Client: The target is an ArsR family transcriptional regulator from Cupriavidus: MADDDNQSDDSNRNEDADDDLDPVLGAILQTLWDHTRSVAAQPEAAAKDLSLARLSKRASVQMSVLRRMLTQLSEADLVVTAMEEDGRGTARLTEEGEALCGQLFGEGEEGQDNQTVH

The starting nanobody, numbered sequentially along its chain, is: QWQLVESGGGLVQAGGSLRLSCTASGFTIRNFFLGWYRQTAGNEREWVALINVDGDASYADSVKGRFTISRDNAKNTVYLQMNSLKPEDTAVYYCTAPSLTLRLLLKKYWGQGTPVTVSS

A model of the two together, with the target as the first chain:
């Protein structure tokens, strides 16, 4: 059937979704989320683009690993990257990436019942 | 074979409403975030809405207050209720099922799309 035959455990256990988020991927997404939120507070003061050097440092992820993960995130339409030939570059969350990160790392406002939908 | 099939599109007057459906086969949606995108000819895809496994929804600014995403895990279906439609909402609408697991992050699953035309 699919190459992901190991997904049979996921059909019966919701806890596996939380356990499946890679810690390195989580650190990268958290760092981008924190940057997006800081820029949203002052949208004319800074760009949403975060340098790969700062992203690597803040997420504590080696540059080679970071680039591989950013490629995967870009293929999933969660980030936009711009990379230079010399290895410099930037990354930012897409609008979908921001929504996903809000769901993953939210401030607790999701518990407000004003948005009950069926 | 994993599939997502969108339906419910059509022609509607501005100010009207449509409900889109997306039914999954080959997998259950229970453990997936689900979303909607739209695309007009010659343009990039535009993200529309996201719903997590707990039913919490997020929306693009362009549709907030007018569109509602929901899920029915028993029917293996996600919905997009579109109200107060504008000509700018004219597009082909796609549902997606992104995964957060490392093995599945590399690939989104897409449907075939359902066209929506909003006339003025």

Consultant: Every binding verdict here is computed from a predicted structure, and neither is measured.

Client: The first variant is L102→F in the binder's CDR3, where leucine only grazes target D20 and D22. Does it sacrifice binding strength?

Consultant: No, predicted strength is about the same, and the start remains the working design. The pose shifts, and phenylalanine finds no lasting contact. A larger hydrophobic group probably offers little to this acidic loop.

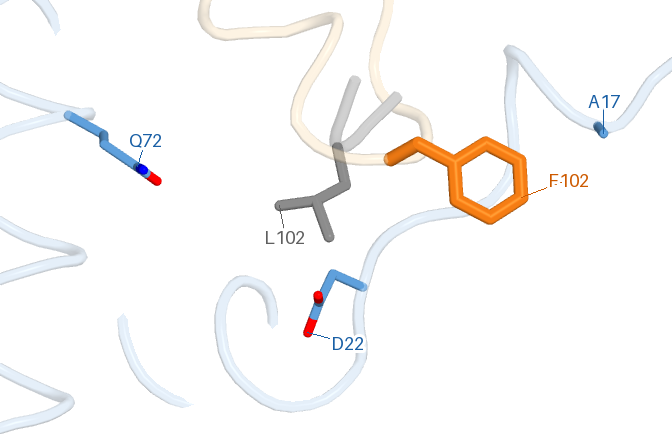
L102→F with target A17, D22 and Q72, showing the old side chain in gray, the new in orange and target residues in blue. In every panel, a dashed line is a polar contact in that particular model; the text follows the consensus of the predictions, so the two can differ.

Client: Binder L50 in CDR2 rests against target A99 and L100, while R103 in CDR3 has no stable partner. What is the impact of L50→I with R103→Q?

Consultant: Predicted binding strength decreases, so neither swap is kept. The variant has no reliable pose, and I cannot tell whether the reshaped side chain at 50 or the lost charge at 103 is responsible.

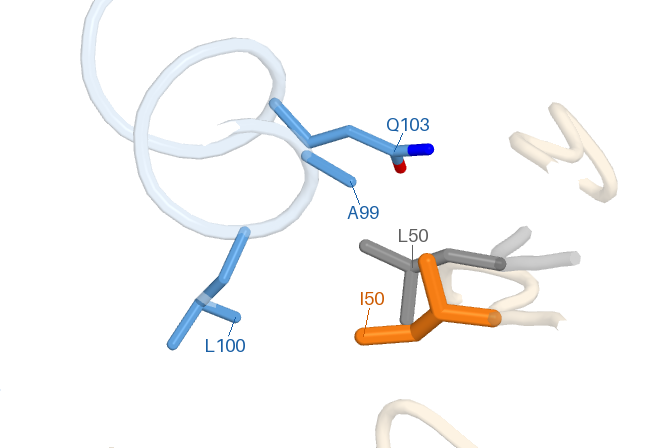
L50→I with target A99, L100 and Q103.

Client: In CDR1, F33 lies against target L100. Does F33→D leave binding better or worse than the working design?

Consultant: Worse, by prediction, so F33 stays. The binder's placement becomes uncertain. Aspartate probably suits this spot poorly because it brings a charge where an aromatic ring covers a hydrophobic side chain.

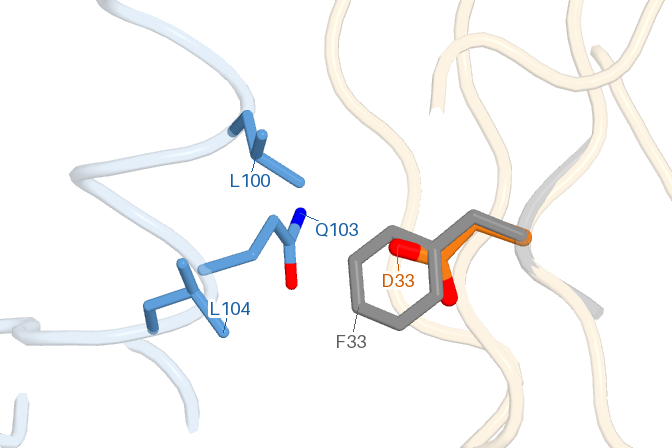
F33→D laid onto the earlier design's pose, with target L100, Q103 and L104.

Client: Back at binder L102, which brushes target D20 and D22, does L102→R sacrifice strength?

Consultant: No, predicted strength improves, and this becomes the working design. The pose shifts, and R102 forms a salt bridge with target D22. A positive charge plausibly complements the acidic loop in a way that leucine and phenylalanine cannot.

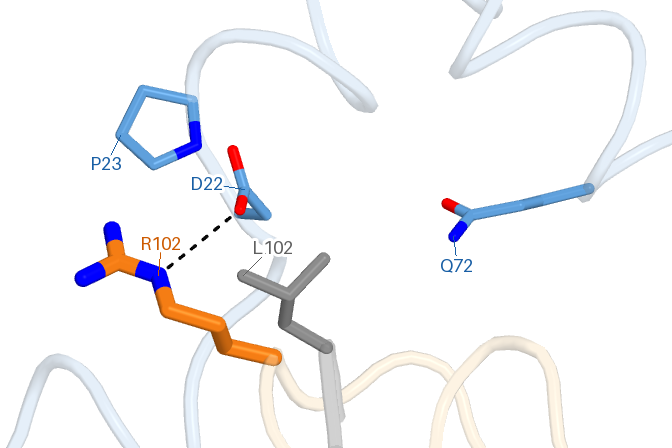
L102→R with target D22, P23 and Q72.

Client: V53 in CDR2 makes no consistent contact, and L105 in CDR3 leans on target L25. Identify the impact of V53→P with L105→G.

Consultant: Predicted binding strength increases greatly, and both swaps join the working design. Neither new residue holds a target contact, so their contacts don't explain the gain. Proline restricts the backbone and glycine frees it, so either might help its loop settle, but their effects cannot be separated.

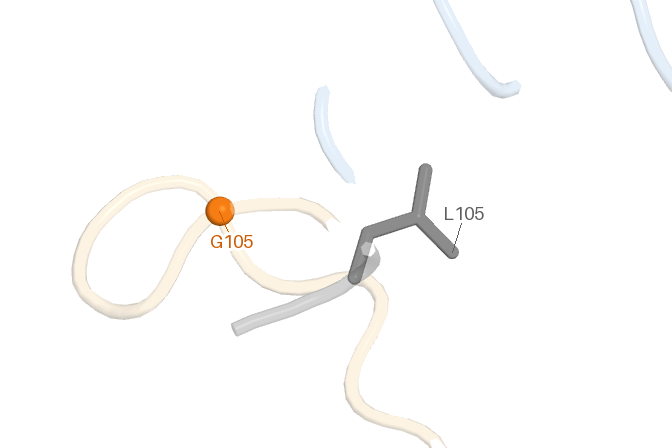
L105→G with the old binder laid onto the new pose and no target residue close enough to draw.

Client: Binder L50 now has a backbone hydrogen bond with target Q103, besides touching A99 and L100. Is binding better or worse with L50→R?

Consultant: Far worse in the prediction, so leucine stays. No dependable pose emerges. A long, charged arginine is probably hard to accommodate against this small hydrophobic patch.

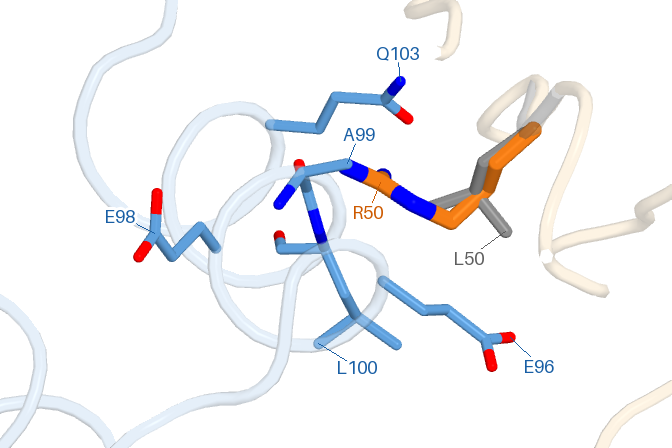
L50→R laid onto the earlier design's pose, with target E96, A99, L100 and Q103.

Client: T28 in CDR1 has no regular partner, while S58 in CDR2 touches target A99 and hydrogen-bonds to Q103. Does T28→S with S58→D sacrifice strength?

Consultant: Yes, predicted strength falls, and both are dropped. D58 keeps serine's contacts, and binder D61 gains a backbone hydrogen bond with target E95, but binder N52 loses its backbone bond with Q103. Extra negative charge may be unwelcome on this acidic target, though neither swap is isolated.

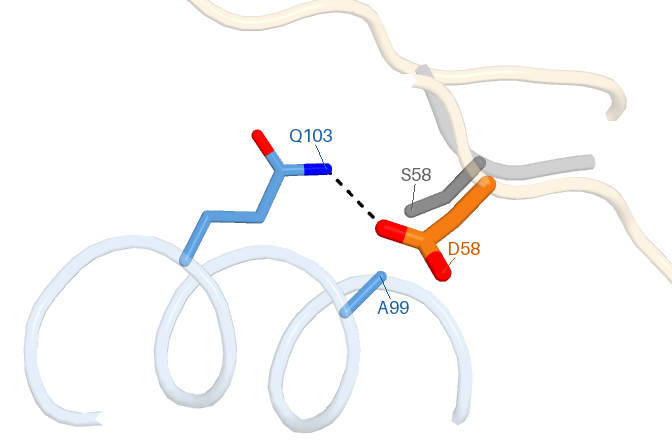
S58→D with target A99 and Q103.

Client: N52 in CDR2 meets target Q103 through packing and a backbone hydrogen bond. K108 in CDR3 bonds to the backbone of target A76 and forms salt bridges with D77 and E96. What is the impact of N52→H with K108→R?

Consultant: Computed binding strength decreases sharply, and the working design stands. The variant cannot be placed with confidence. Both replacements are bulkier and may disturb closely fitted polar contacts, but either could dominate the loss.

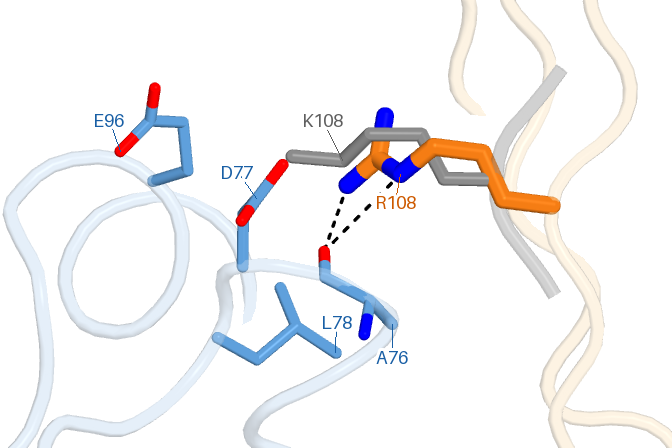
K108→R with target A76, D77, L78 and E96.

Client: Suppose K108→R comes with L50→S, changing the lysine at target A76, D77 and E96 and the leucine at A99, L100 and Q103. Better or worse?

Consultant: Far worse, as modelled, so neither is carried forward. The pose is again uncertain. Serine removes much of the hydrophobic surface, while arginine keeps the charge but changes its geometry. This pair alone cannot say which matters.

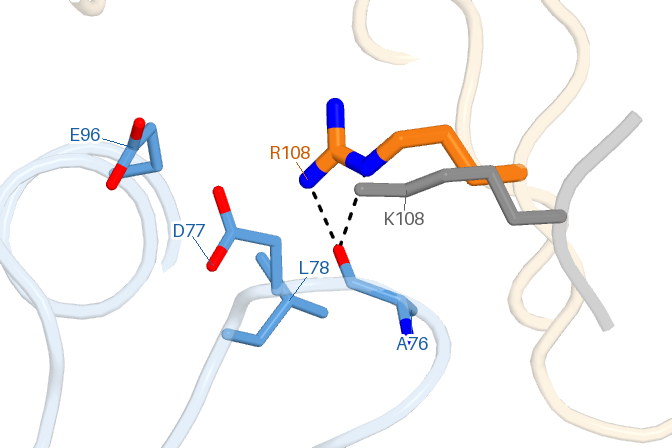
K108→R beside target A76, D77, L78 and E96.

Client: In CDR2, I51 skims target Q103, while D56 sits against it and makes a backbone hydrogen bond. Does I51→V with D56→Q sacrifice strength?

Consultant: No, predicted strength is roughly preserved, and the working design is unchanged. Both positions keep their contacts as the pose shifts, and binder L106 picks up target L25. A bond made through the backbone may depend little on the side chain.

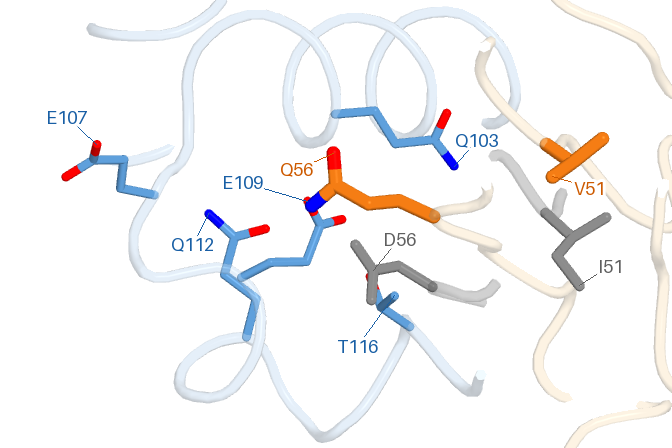
D56→Q and I51→V with target Q103, E107, E109, Q112 and T116.

Client: T101 in CDR3 rests on target D19. Identify the impact of T101→S.

Consultant: Predicted binding strength is essentially unaffected, so threonine stays. Serine also touches D19, suggesting that threonine's extra methyl group contributes little.

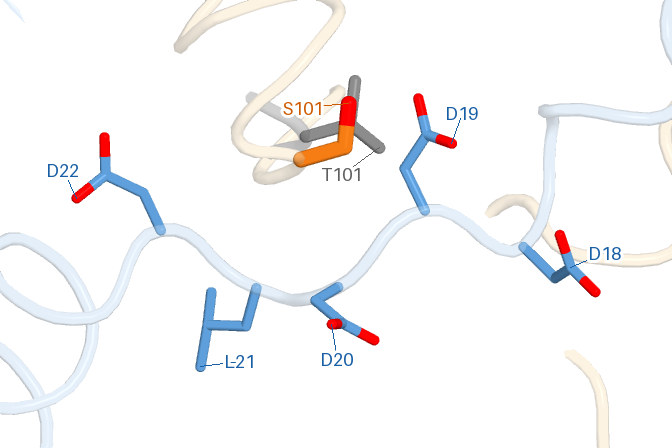
T101→S with target residues D18 through D22.

Client: Binder N52 has its packing and backbone bond with target Q103. Does N52→R alone leave binding better or worse?

Consultant: Far worse, by prediction, and asparagine is retained. Arginine still lies against Q103 and hydrogen-bonds to its backbone, and binder D61 gains a backbone bond with target E95. These contacts don't account for so large a loss, though arginine may be too long to fit comfortably.

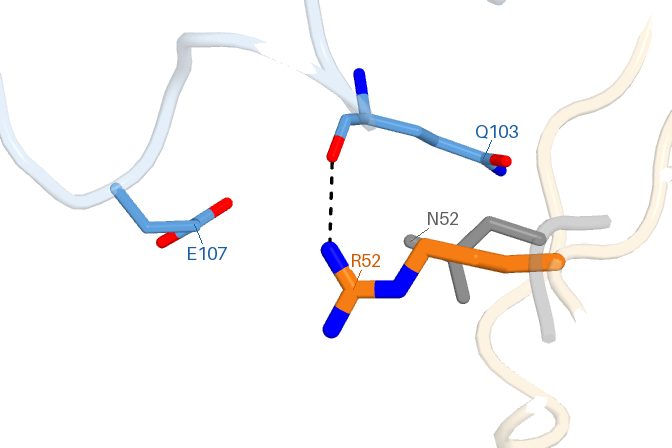
N52→R with target Q103 and E107.

Client: Binder L50 covers target A99 and L100, and both it and N52 bond with Q103. Does L50→Y with N52→L sacrifice strength?

Consultant: Yes, a great deal of predicted strength is lost, and both are set aside. There is no trustworthy pose to inspect. Tyrosine could crowd the target helix, and leucine at 52 lacks asparagine's polar amide, so either may contribute.

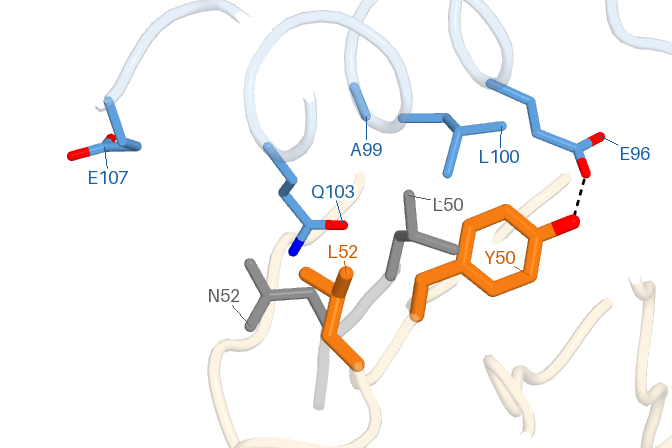
L50→Y and N52→L with target E96, A99, L100, Q103 and E107.

Client: What is the impact of K108→F, replacing the binder lysine that pairs with target D77 and E96 and bonds to the A76 backbone?

Consultant: Modelled binding strength decreases steeply, so lysine stays. Phenylalanine settles against target A76 and L78 without the salt bridges or hydrogen bond. Hydrophobic contact apparently cannot replace a positive charge between these acidic residues.

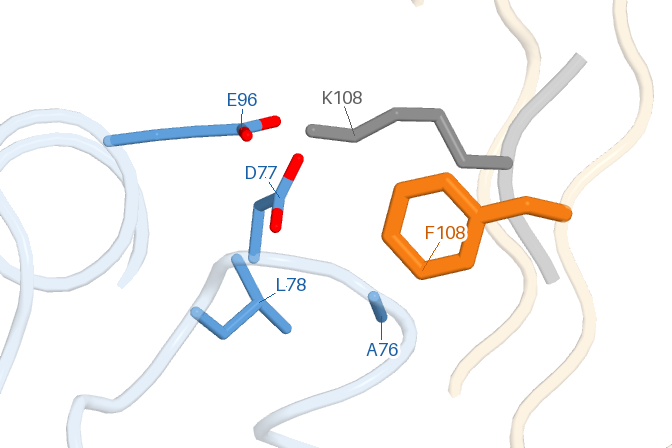
K108→F with target A76, D77, L78 and E96.

Client: Binder S58 touches target A99 and hydrogen-bonds to Q103. Tell me whether S58→F leaves binding better or worse.

Consultant: Far worse in the prediction, so serine remains. Phenylalanine keeps the A99 contact but loses the Q103 bond. The pose shifts, and binder N52 loses its backbone bond with Q103 while D61 gains one with target E95. The position seems to favor a small, neutral, polar side chain.

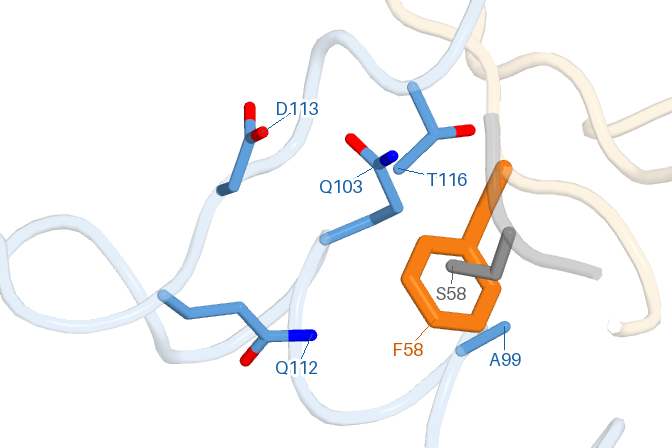
S58→F with target A99, Q103, Q112, D113 and T116.

Client: Returning to binder K108 and its bonds with target A76, D77 and E96, does K108→Y sacrifice strength?

Consultant: Yes, predicted strength drops heavily, and the swap is not kept. Like phenylalanine, tyrosine lies against target A76 and L78. Binder T101 gains contact with target D20, but S58 loses its packing against target A99, and L106 against A76. A hydroxyl on the ring probably cannot compensate for the missing charge.

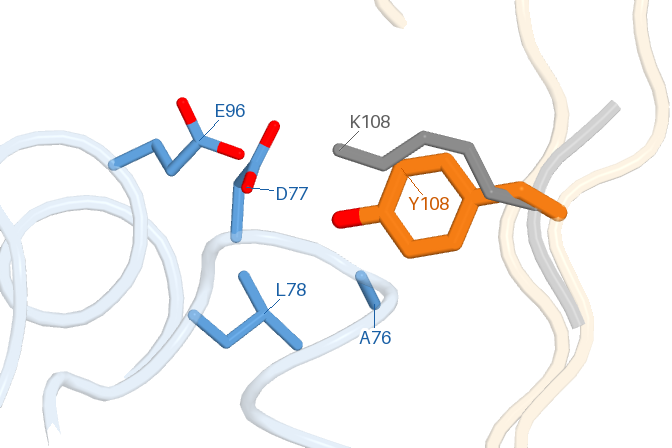
K108→Y with target A76, D77, L78 and E96.

Client: Identify the impact of L50→S by itself, at the binder leucine that contacts target A99, L100 and Q103.

Consultant: Predicted binding strength decreases greatly, so L50 stays. No reliable pose appears. Serine is thus enough for a large loss without K108→R, and together with L50→R it suggests a need for hydrophobic packing here.

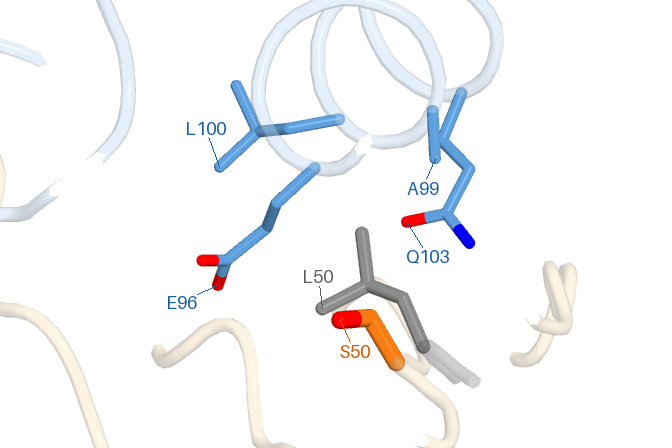
L50→S with target E96, A99, L100 and Q103.

Client: N31 in CDR1 has no persistent target contact. Is binding better or worse with N31→Q?

Consultant: Neither; predicted binding looks about equal, and the working design keeps N31. The longer glutamine just reaches target D19, probably too lightly to matter.

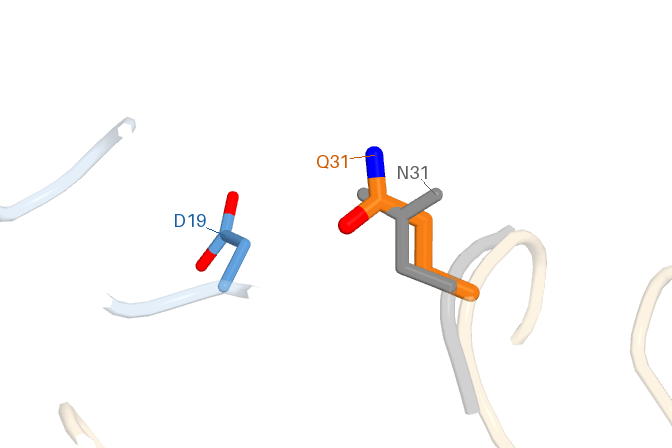
N31→Q with target D19.

Client: P98 in CDR3 makes only glancing contact with target E96. Does P98→K sacrifice strength?

Consultant: No, predicted strength improves, and the swap enters the working design. K98 forms a salt bridge with target E96, rests against A76 and hydrogen-bonds to its backbone. Binder K108 now bonds to the backbone of target E75, and N31 meets target D19. In exchange, binder F33 loses its packing with target Q103, N52 its backbone bond with Q103, and S58 its packing with A99. Another positive charge at this acidic patch likely outweighs those losses.

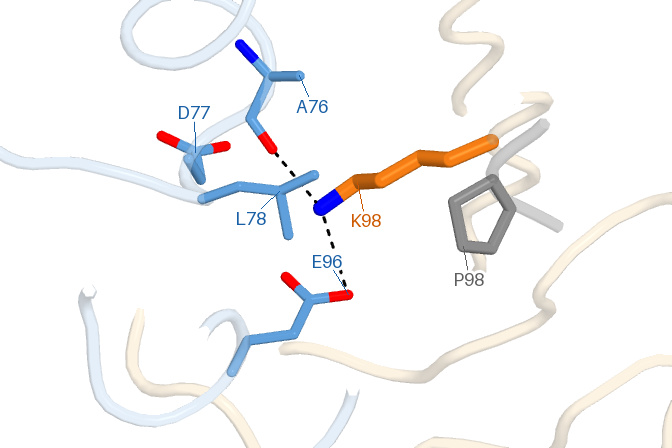
P98→K with target A76, D77, L78 and E96.

Client: Which design ranks best overall?

Consultant: The one carrying V53→P, P98→K, L102→R and L105→G. It has a confidently modelled interface and is predicted to bind far better than the start: QWQLVESGGGLVQAGGSLRLSCTASGFTIRNFFLGWYRQTAGNEREWVALINPDGDASYADSVKGRFTISRDNAKNTVYLQMNSLKPEDTAVYYCTAKSLTRRLGLKKYWGQGTPVTVSS

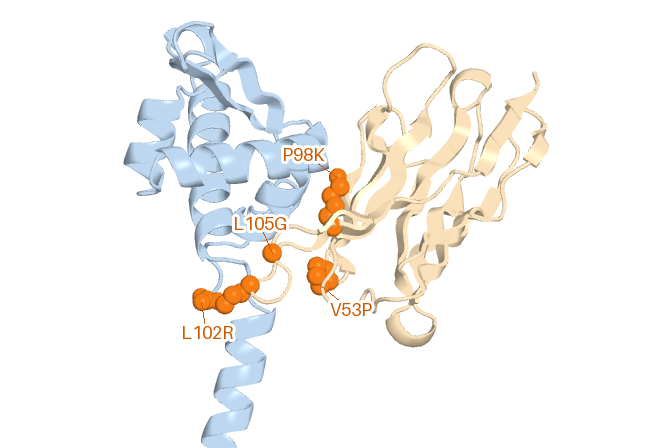
The whole final complex, with the target in pale blue, the binder in pale orange and side chains that differ from the start as orange spheres.

Client: What does this target want from a binder?

Consultant: Along the target helix from E95 to L104, the predictions favor hydrophobic packing from binder F33, W47 and L50, with Y37 hydrogen-bonding to target E96. Around target Q103, they favor compact polar side chains at binder 52 and 58, supported by a backbone bond from D56.

Near target E75, A76 and E96, they favor lysines at binder 98 and 108, with L106 packing alongside. At the acidic stretch from target D18 to D22, they prefer arginine to leucine or phenylalanine at binder 102. In the final model, binder L100, R102 and R103 hold that stretch backbone to backbone, and the salt bridge there runs from R103 to target D19.

The predictions argue against aspartate at binder 33, serine or arginine at 50, arginine at 52, phenylalanine at 58 and aromatic rings at 108. They favor keeping binder P53 and G105 as a pair, while the modest swaps at 31, 51, 56 and 101 make little difference.